The target, a PadR-family transcriptional regulator from Thermoprotei, poses a problem of mixed chemistry. Its site sets tyrosine rings and small aliphatic side chains among lysines, arginines and glutamates, so a binder must cover nonpolar surface while accommodating nearby hydroxyls and charges.

Target sequence: MSDTKALERLRKKLTIENLWLYIIKIMMDEAKPLKAYDLKVKLRERFEINPPAVTVYTVIYRMNREGLLVKRVVKEETFYEPTNKGIEAFKQGVLFIEETLAKLKI

Starting minibinder, 80 residues: GEEEKEKLVEKLIDKFSDDEIKTLRELFREIYNAGASSVEEMRKVIKKFMRENPVSPKVRKYLENLSDEQLKLLYKLYIN

Here is the predicted structure of the unmutated complex.
């Protein structure tokens, strides 16, 4: 069954347009530094979100510039960890979604 | 590899404006939609795109100077 345009926009807004939520969730669940490719694979495996590499790596780069992630270079490989700012933003984002859902429930 | 793709994304974002990044995304969407599977086919689509669309001088020069291997990597980056 095909979605309406409005529903498709909502699906994109909640997933691909806000990948940072899912990236931080993955990092918290794994509790260890992860490579960008690990994050791409886990987005697909855990959330069925499968954007192209350019989309994932752009989000990671922007998250780092915004202070939501930090880079760690180990043996010439780049790993990522969430910052306290990123974890707090994630918690506030989840609360916002929860509150919004509560208002919309029939 | 994937490290190479990650570094390429950083270079693109550092070099190009948001509008120029959008142009590259639109171009690679057209390459994919045209079914271009070889570098020669990709270059034909690129030439056509640059004739038919506003492309900044910086993006034009970048696309014109891509090696075959760089073009393949960009394609993989945008499609996979």
């Amino acid at each position: 069954m095909s979605d309406t345009k409005a529903l498709e926009r909502l699906r994109k807004k909640l997933t691909i347009e806000n990948l940072w939520l899912y990236i931080i969730k993955i990092m918290m669940d794994e509790a260890k530094p992860l490579k960008a490719y690990d994050l791409k694979v886990k987005l697909r495996e855990r959330f069925e979100i499968n954007p192209p590499a350019v989309t994932v790596y752009t989000v990671i780069y922007r998250m780092n510039r915004e202070g939501l992630l930090v880079k760690r270079v180990v043996k010439e490989e780049t790993f990522y960890e969430p910052t306290n700012k990123g974890i707090e933003a994630f918690k506030q984002g989840v609360l916002f979604i929860e509150e919004t859902l509560a208002k919309l429930k029939i | 590899g994937e490290e190479e793709k990650e570094k390429l994304v950083e270079k693109l974002i550092d070099k190009f404006s948001d509008d120029e990044i959008k142009t590259l995304r639109e171009l690679f969407r057209e390459i994919y939609n045209a079914g271009a599977s070889s570098v020669e086919e990709m270059r034909k689509v690129i030439k056509k795109f640059m004739r038919e669309n506003p492309v900044s001088p910086k993006v034009r020069k970048y696309l014109e100077n891509l090696s075959d291997e760089q073009l393949k990597l960009l394609y993989k980056l945008y499609i996979n």

Every structure here is predicted, and every binding outcome is inferred from those models without measurement. The binder lays its first helix across target Tyr57 and Tyr61, while its fifth meets target Ala53 and Val54. Each variant is made from, and compared with, the working design, meaning the best so far.

## Variant 1: E3D/E10K

Binder Glu3 lies near the like charge of target Glu77, while Glu10, also in helix 1, rests on target Tyr61 and forms a salt bridge with target Lys71. If you make E3D/E10K, predicted binding goes down. Asp3 has no lasting contact, and Lys10 keeps the ring contact but loses the bridge. Charge reversal is the likely cost, though it is not tested alone.

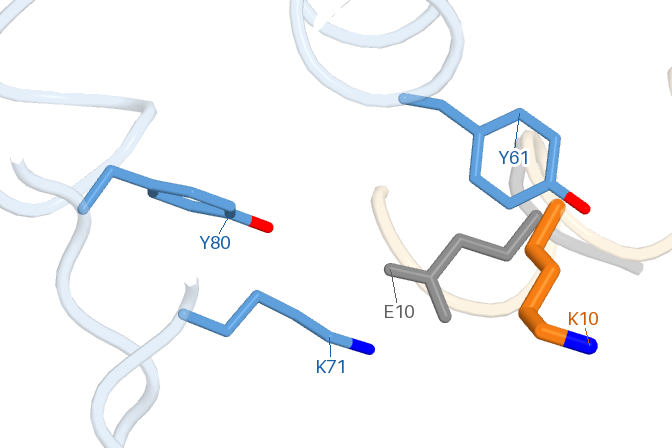
E10K beside target Tyr61, Lys71 and Tyr80, with the old side chain gray, the new one orange and target residues blue. These views use one predicted model apiece and draw its polar contacts as dashes; the discussion ignores those that don't recur across predictions.

## Variant 2: E2H/I13V

In helix 1, Glu2 lies against target Tyr37 and hydrogen-bonds to target Tyr57, and Ile13 covers target Thr58 and Tyr61. If E2H/I13V goes ahead, the working design is expected to remain much the better binder. His2 loses the hydrogen bond, Val13 keeps both partners, and binder Glu6 stops packing against target Tyr80. These modest changes do not readily explain so large a drop.

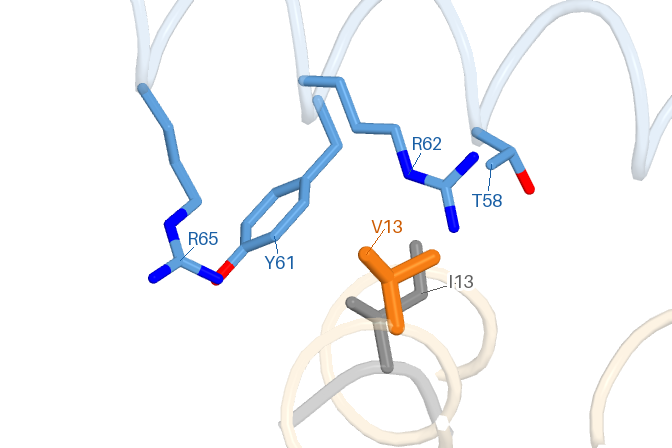
I13V with target Thr58, Tyr61, Arg62 and Arg65.

## Variant 3: E2I/V9W

E2I/V9W replaces Glu2, the partner of target Tyr37 and Tyr57, and Val9, which nestles among target Val54, Tyr57 and Thr58. The predicted call is far worse. No reliable bound arrangement emerges. An indole may be too large for the valine's space, although position 2 also loses its polar group.

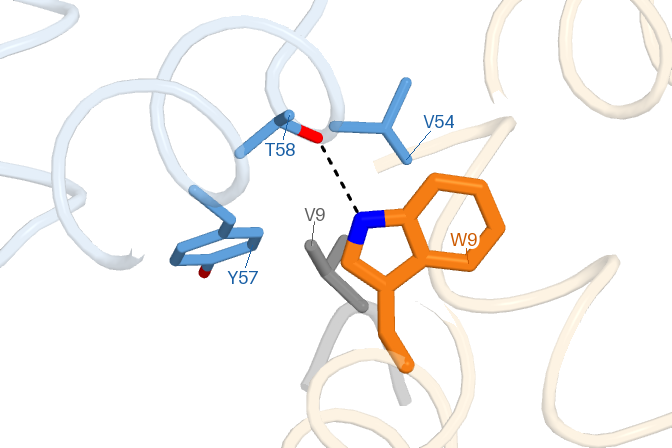
V9W with target Val54, Tyr57 and Thr58.

## Variant 4: E2Q/K5R

Binder Glu2 and Lys5 both meet target Tyr57, by a hydrogen bond and by packing respectively. With E2Q/K5R, predicted binding falls sharply. The substitutions look conservative, removing one charge and reshaping another, but the modelled complex is too uncertain to reveal a cause.

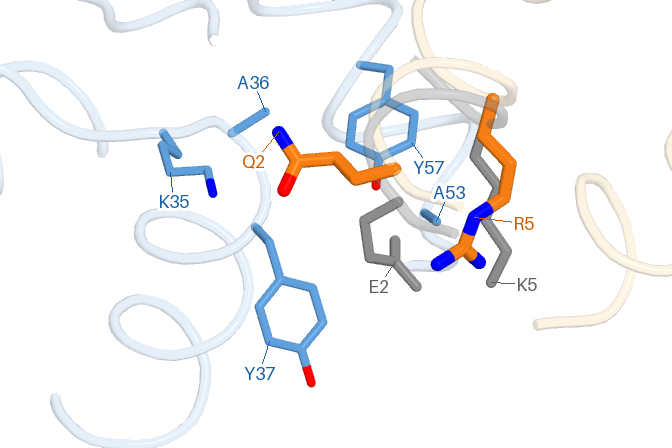
E2Q/K5R with target Tyr37, Ala53 and Tyr57.

## Variant 5: E3K/E6Q/E10D

Glu3 neighbours target Glu77, and Glu10 pairs with target Lys71. Between them, Glu6 touches target Ala36, Tyr57 and Tyr80, hydrogen-bonding to the last. Against E3K/E6Q/E10D, the working design is predicted to stay far ahead. The variant cannot be placed with confidence. Removing two acids and shortening a third may spoil the helix's fit to this surface.

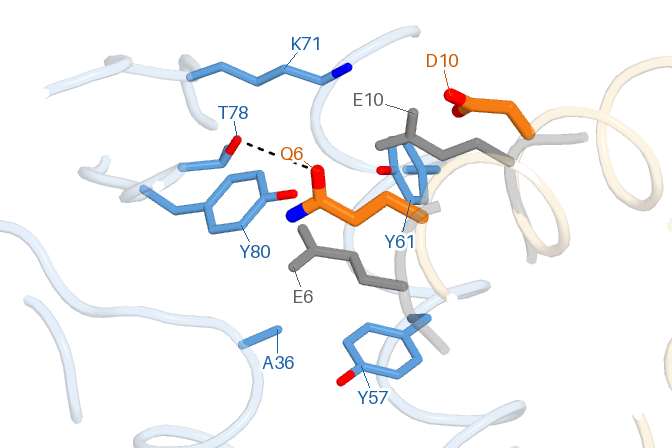
E6Q/E10D with target Tyr57, Tyr61, Lys71 and Tyr80.

## Variant 6: E2M/D14N

E2M/D14N alters hydrogen-bonding residues at opposite ends of helix 1, where Glu2 bonds to target Tyr57 and Asp14 to target Tyr61. The computed verdict is much worse. Disturbing both bonds could loosen the helix, but there is no dependable model in which to check this.

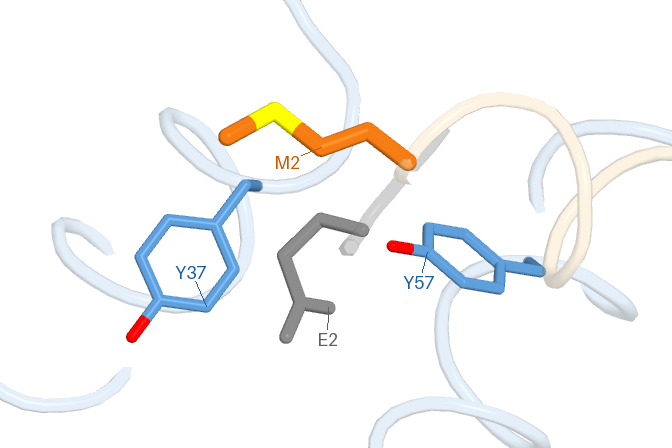
E2M with target Tyr37 and Tyr57.

## Variant 7: E2H/Y78F

Glu2 contacts target Tyr37 and Tyr57, while binder Tyr78, in helix 5, leans on target Val54. If you make E2H/Y78F, predicted binding goes up, and this becomes the working design. His2 stays against target Tyr37 and Phe78 against target Val54, although hydrogen bonds disappear at position 2 and between binder Asn80 and target Ala53. A ring without its hydroxyl may better suit the nonpolar valine. Since E2H also appears in variant 2, its companion substitution seems to matter.

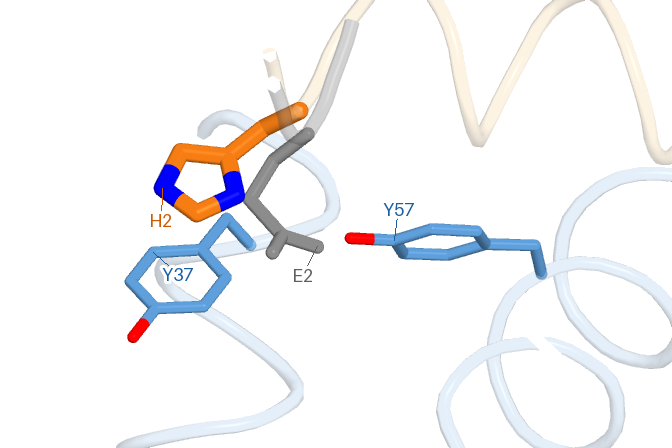
E2H with target Tyr37 and Tyr57.

## Variant 8: K5L/E6V/L77F

Lys5, Glu6 and helix 5's Leu77 all touch target Tyr57. Glu6 also bonds to target Tyr80, and Leu77 covers target Ala53 and Val54, with a backbone hydrogen bond to the latter. If K5L/E6V/L77F goes ahead, the working design keeps a large predicted lead. Leu5 only grazes target Tyr57, Val6 moves to target Thr78, and Phe77 loses the backbone bond. His2 and Glu3 settle against target Thr78 and Glu76, while Val9 leaves target Val54 and Thr58, suggesting that helix 1 has slipped.

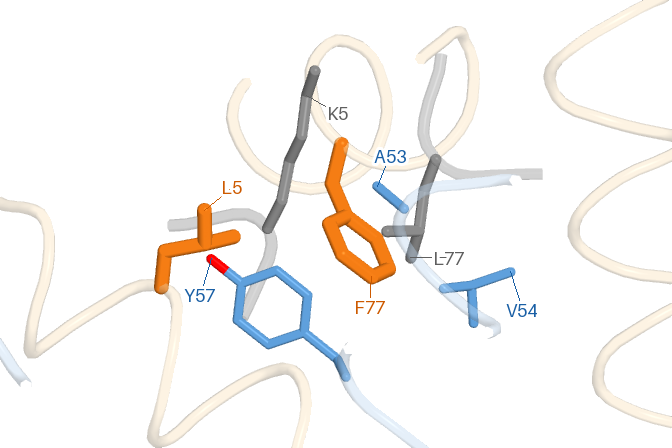
K5L/L77F with target Ala53, Val54 and Tyr57.

## Variant 9: E10D/D14E

E10D/D14E exchanges the lengths of two acids that contact target Tyr61, one of which, Glu10, also reaches target Lys71. The predicted call is worse. Asp10 makes no salt bridge, Glu14 loses the hydrogen bond to the tyrosine, and packing thins along helix 1. Net charge is unchanged, so placement of the carboxylates probably matters.

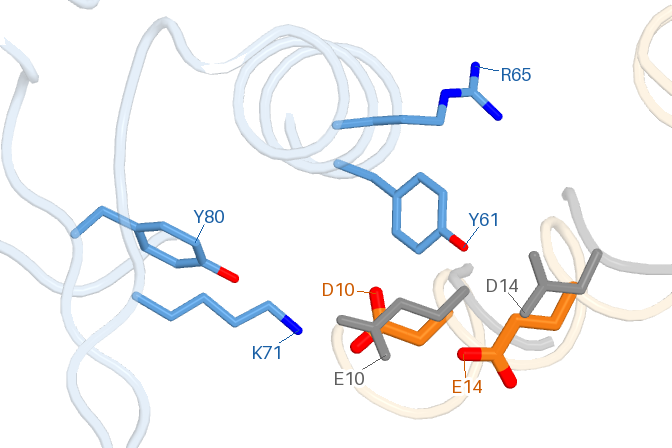
E10D/D14E with target Tyr61, Arg65 and Lys71.

## Variant 10: L77M/F78L

Binder Leu77 and Phe78 share target Val54, with Leu77 also meeting target Ala53 and Tyr57. With L77M/F78L, predicted binding drops steeply. The binder finds no well-defined position. Both replacements are hydrophobic, which suggests that this patch also depends on shape.

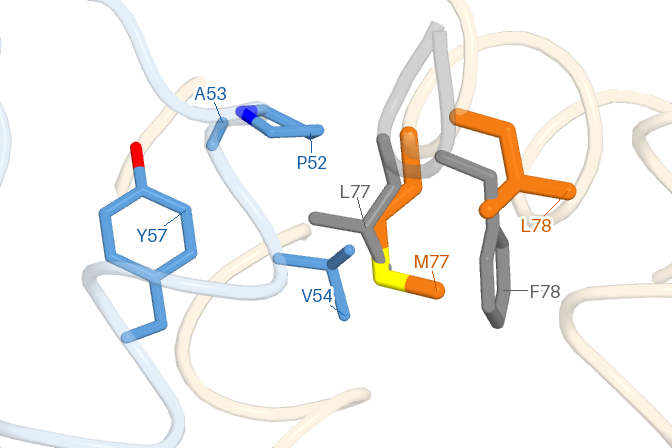
L77M/F78L with target Pro52, Ala53, Val54 and Tyr57.

## Variant 11: E6K/E10D

Glu6 lies against target Tyr57 and Tyr80, and Glu10 engages target Tyr61 and Lys71. Compared with E6K/E10D, the working design is expected to bind far better. The new contacts are uncertain, but adding a positive charge while shortening the acid may be unfavorable near the target's lysine.

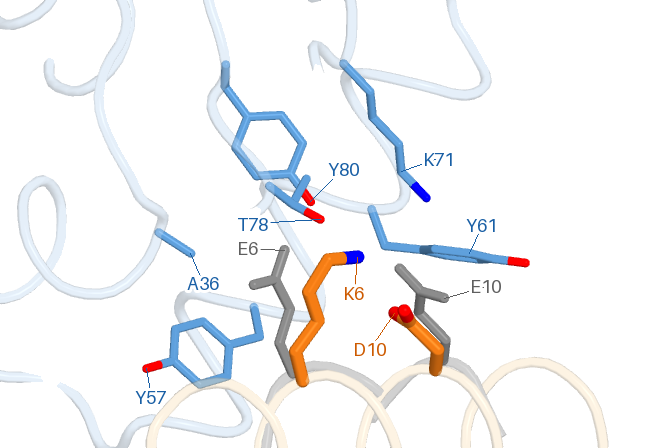
E6K/E10D laid onto the earlier design's pose, with target Tyr57, Tyr61, Lys71 and Tyr80.

## Variant 12: L77R/F78Y

L77R/F78Y changes the two helix 5 residues that cover target Val54, restoring the original tyrosine at one. The computed verdict is far worse. No trustworthy complex results. Arginine is the likelier culprit, since burying its charge against alanine and valine would be costly and the starting design accommodates Tyr78.

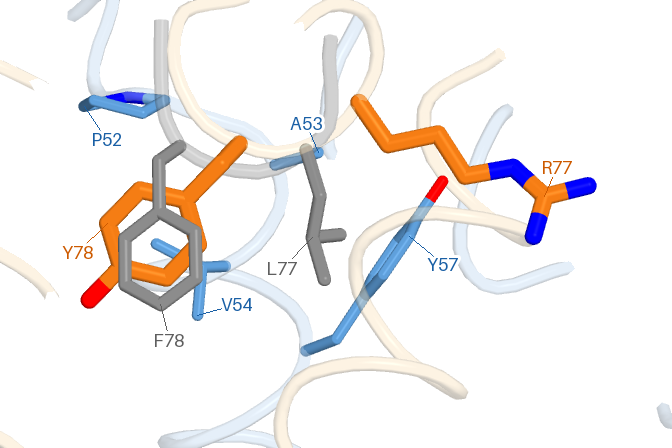
L77R/F78Y laid onto the earlier design's pose, with target Ala53, Val54 and Tyr57.

## Variant 13: E6L/I13V

Glu6 sits against target Tyr57 and Tyr80, hydrogen-bonding to the latter, and Ile13 rests on target Thr58 and Tyr61. If you make E6L/I13V, predicted binding rises, and both substitutions are carried forward. Leu6 contacts target Tyr57, Thr78 and Tyr80, while Val13 retains its partners. Glu3 gains a hydrogen bond to target Thr78, and Asp14 adds packing against target Tyr61. Leucine plausibly covers the rings without the cost of stripping water from a carboxylate, though its contribution is not isolated.

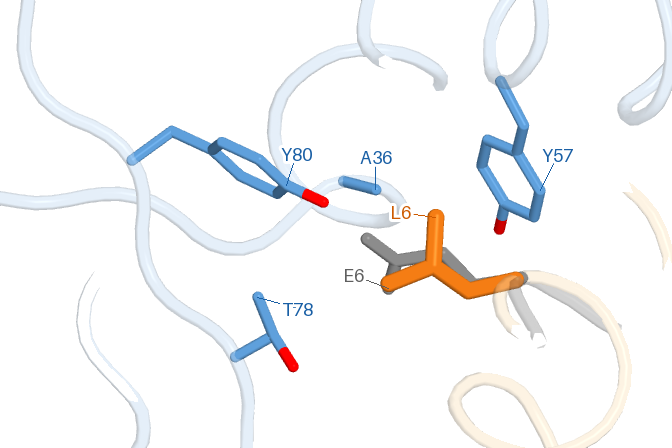
E6L with target Ala36, Tyr57, Thr78 and Tyr80.

## Variant 14: K5Q/K11R/S37T

Lys5 lies along target Tyr57, whereas binder Lys11 in helix 1 and Ser37 in a loop have no persistent target contact. If K5Q/K11R/S37T goes ahead, the working design is roughly matched in predicted binding, so it stays unchanged. Gln5 preserves the ring contact, and Arg11 and Thr37 remain unengaged, which probably explains the tie.

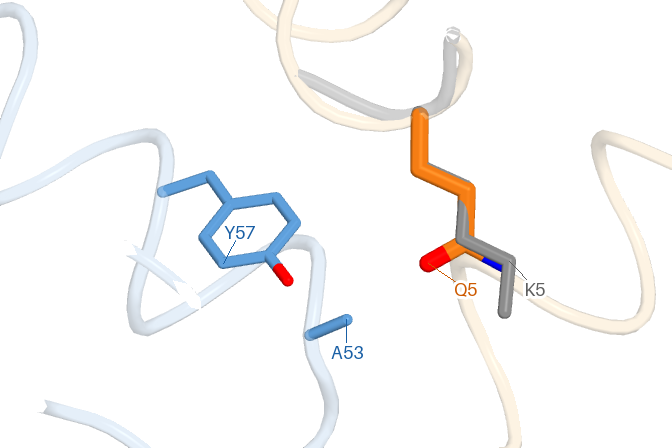
K5Q with target Ala53 and Tyr57.

## Variant 15: K5Q/I21M/L73M

K5Q/I21M/L73M alters Lys5 beside target Tyr57, helix 2's Ile21, which brushes target Arg62, and helix 5's Leu73, which has no regular target partner. The predicted call is better, and all three join the working design. Gln5 keeps its ring contact, Met21 grazes target Val54, and Met73 stays out of the interface. These contacts do not explain the gain. Given the tie in variant 14, the methionines may help, perhaps through packing within the binder.

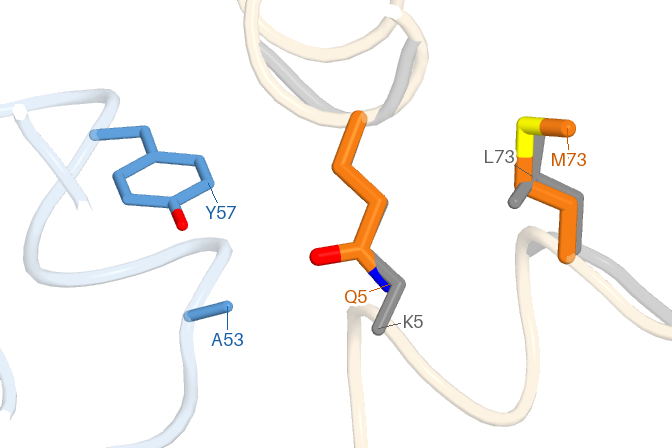
K5Q/L73M with target Ala53 and Tyr57.

## Variant 16: V9I/L77K

Binder Val9 and Leu77 converge from different helices on target Val54 and Tyr57. With V9I/L77K, predicted binding goes down heavily. The binder's placement becomes unreliable. Lysine would bring charge to a nonpolar patch, and isoleucine's extra carbon might crowd it.

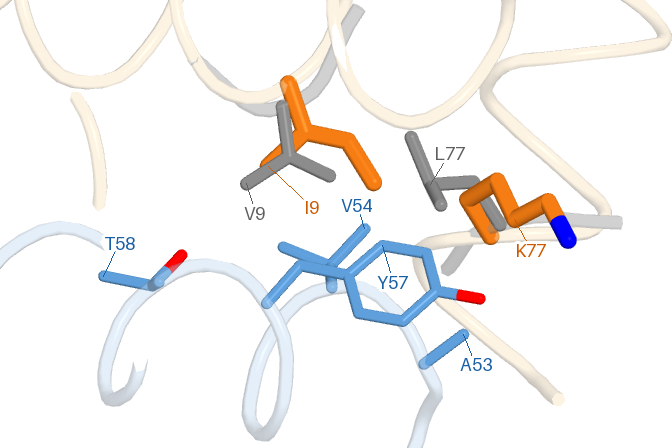
V9I/L77K with target Ala53, Val54, Tyr57 and Thr58.

## Variant 17: E10V/D14S/L77Y

Glu10 and Asp14 now form salt bridges with target Lys71 and Arg65 respectively, while Leu77 covers target Ala53, Val54 and Tyr57. Against E10V/D14S/L77Y, the working design is predicted to remain far stronger. Both bridges vanish, and Ser14 scarcely reaches target Tyr61, though Val10 still rests on it. Tyr77 retains only its backbone bond. The combined losses apparently outweigh a restored backbone bond between binder Asn80 and target Ala53.

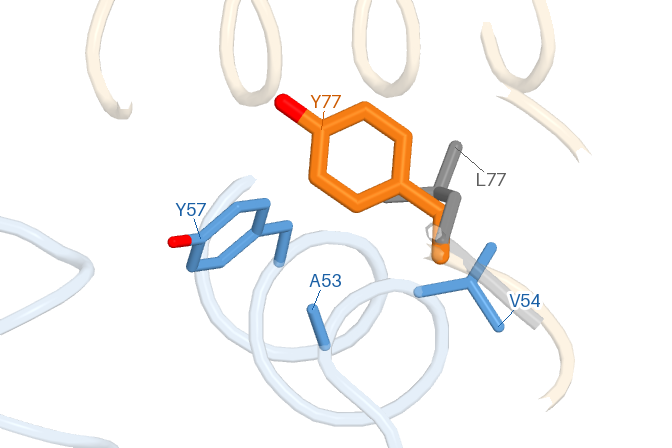
L77Y with target Ala53, Val54 and Tyr57.

## Variant 18: E3F/E10D/L77M

E3F/E10D/L77M replaces Glu3, hydrogen-bonded to target Thr78, along with Glu10 opposite target Lys71 and Leu77 over target Val54. The computed verdict is much worse. Phe3 makes only glancing contacts, and both Asp10 and Asp14 lack salt bridges. Met77 bonds through its backbone to target Ala53 and Val54 but packs only against the valine. The damage is probably shared among these sites.

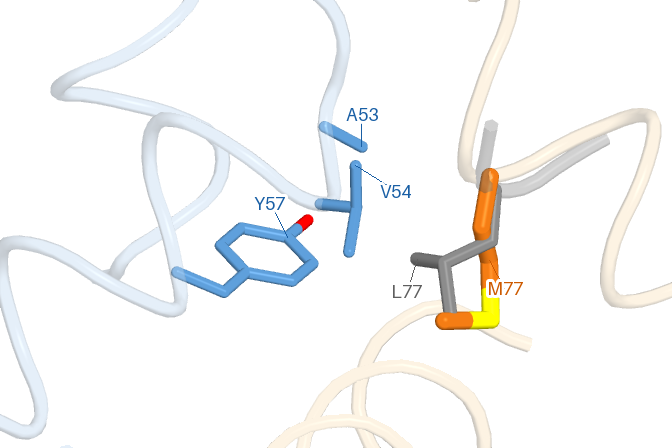
L77M with target Ala53, Val54 and Tyr57.

## Variant 19: H2Y/E3K

His2 rests on target Tyr37, and Glu3 touches target Glu77 while bonding to target Thr78. If you make H2Y/E3K, predicted binding goes down. Tyr2 meets target Lys35 and Tyr37 and hydrogen-bonds to target Glu77, with which Lys3 forms a salt bridge. However, the bonds to target Thr78 disappear, and Leu6 leaves target Thr78 and Tyr80. The new interactions seem to displace more useful ones.

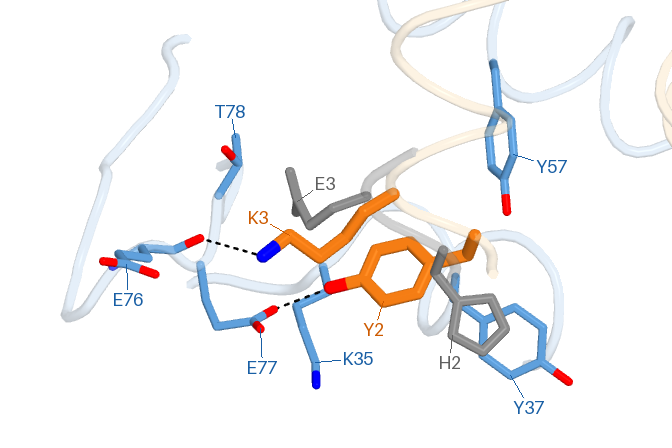
H2Y/E3K with target Lys35, Tyr37, Glu77 and Thr78.

## What this target asks of a binder

The best design is variant 15, which carries E2H/K5Q/E6L/I13V/I21M/L73M/Y78F. Its interface is confidently modelled, and it is predicted to bind far better than the start.

Its sequence: GHEEQLKLVEKLVDKFSDDEMKTLRELFREIYNAGASSVEEMRKVIKKFMRENPVSPKVRKYLENLSDEQLKMLYKLFIN

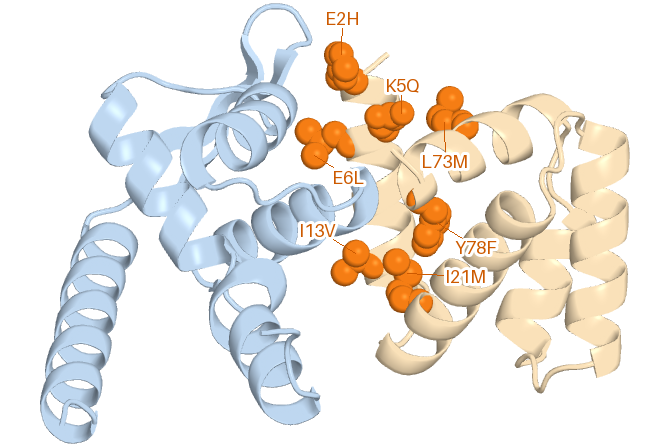
The whole final complex, with the target pale blue, the binder pale orange and side chains that differ from the start as orange spheres.

The predictions favor a hydrophobic center of moderate-sized side chains: Leu6 against target Ala36, Tyr57, Thr78 and Tyr80, Val9 and Val13 along the target helix bearing Thr58, and Leu77 over target Ala53 and Val54, backed by the ring of Phe78. Backbone hydrogen bonding at binder Leu77 and Asn80 ties this end to target Val54 and Lys40.

Around that center, they favor acids of suitable reach: Glu3 for target Thr78, Glu10 for target Lys71, and Asp14 for target Tyr61 and Arg65. Asp18 pairs with target Arg62 but is never varied. His2 and Gln5 rest on target tyrosines, while Met21 and Met73 may help indirectly.

Because substitutions always come in groups, preferences at single positions remain inferences. With that limit, the predictions argue against extra bulk at binder position 9, against shortening, removing or reversing the acid at 10, and against replacing Leu77 with a charged side chain, an aromatic ring or methionine.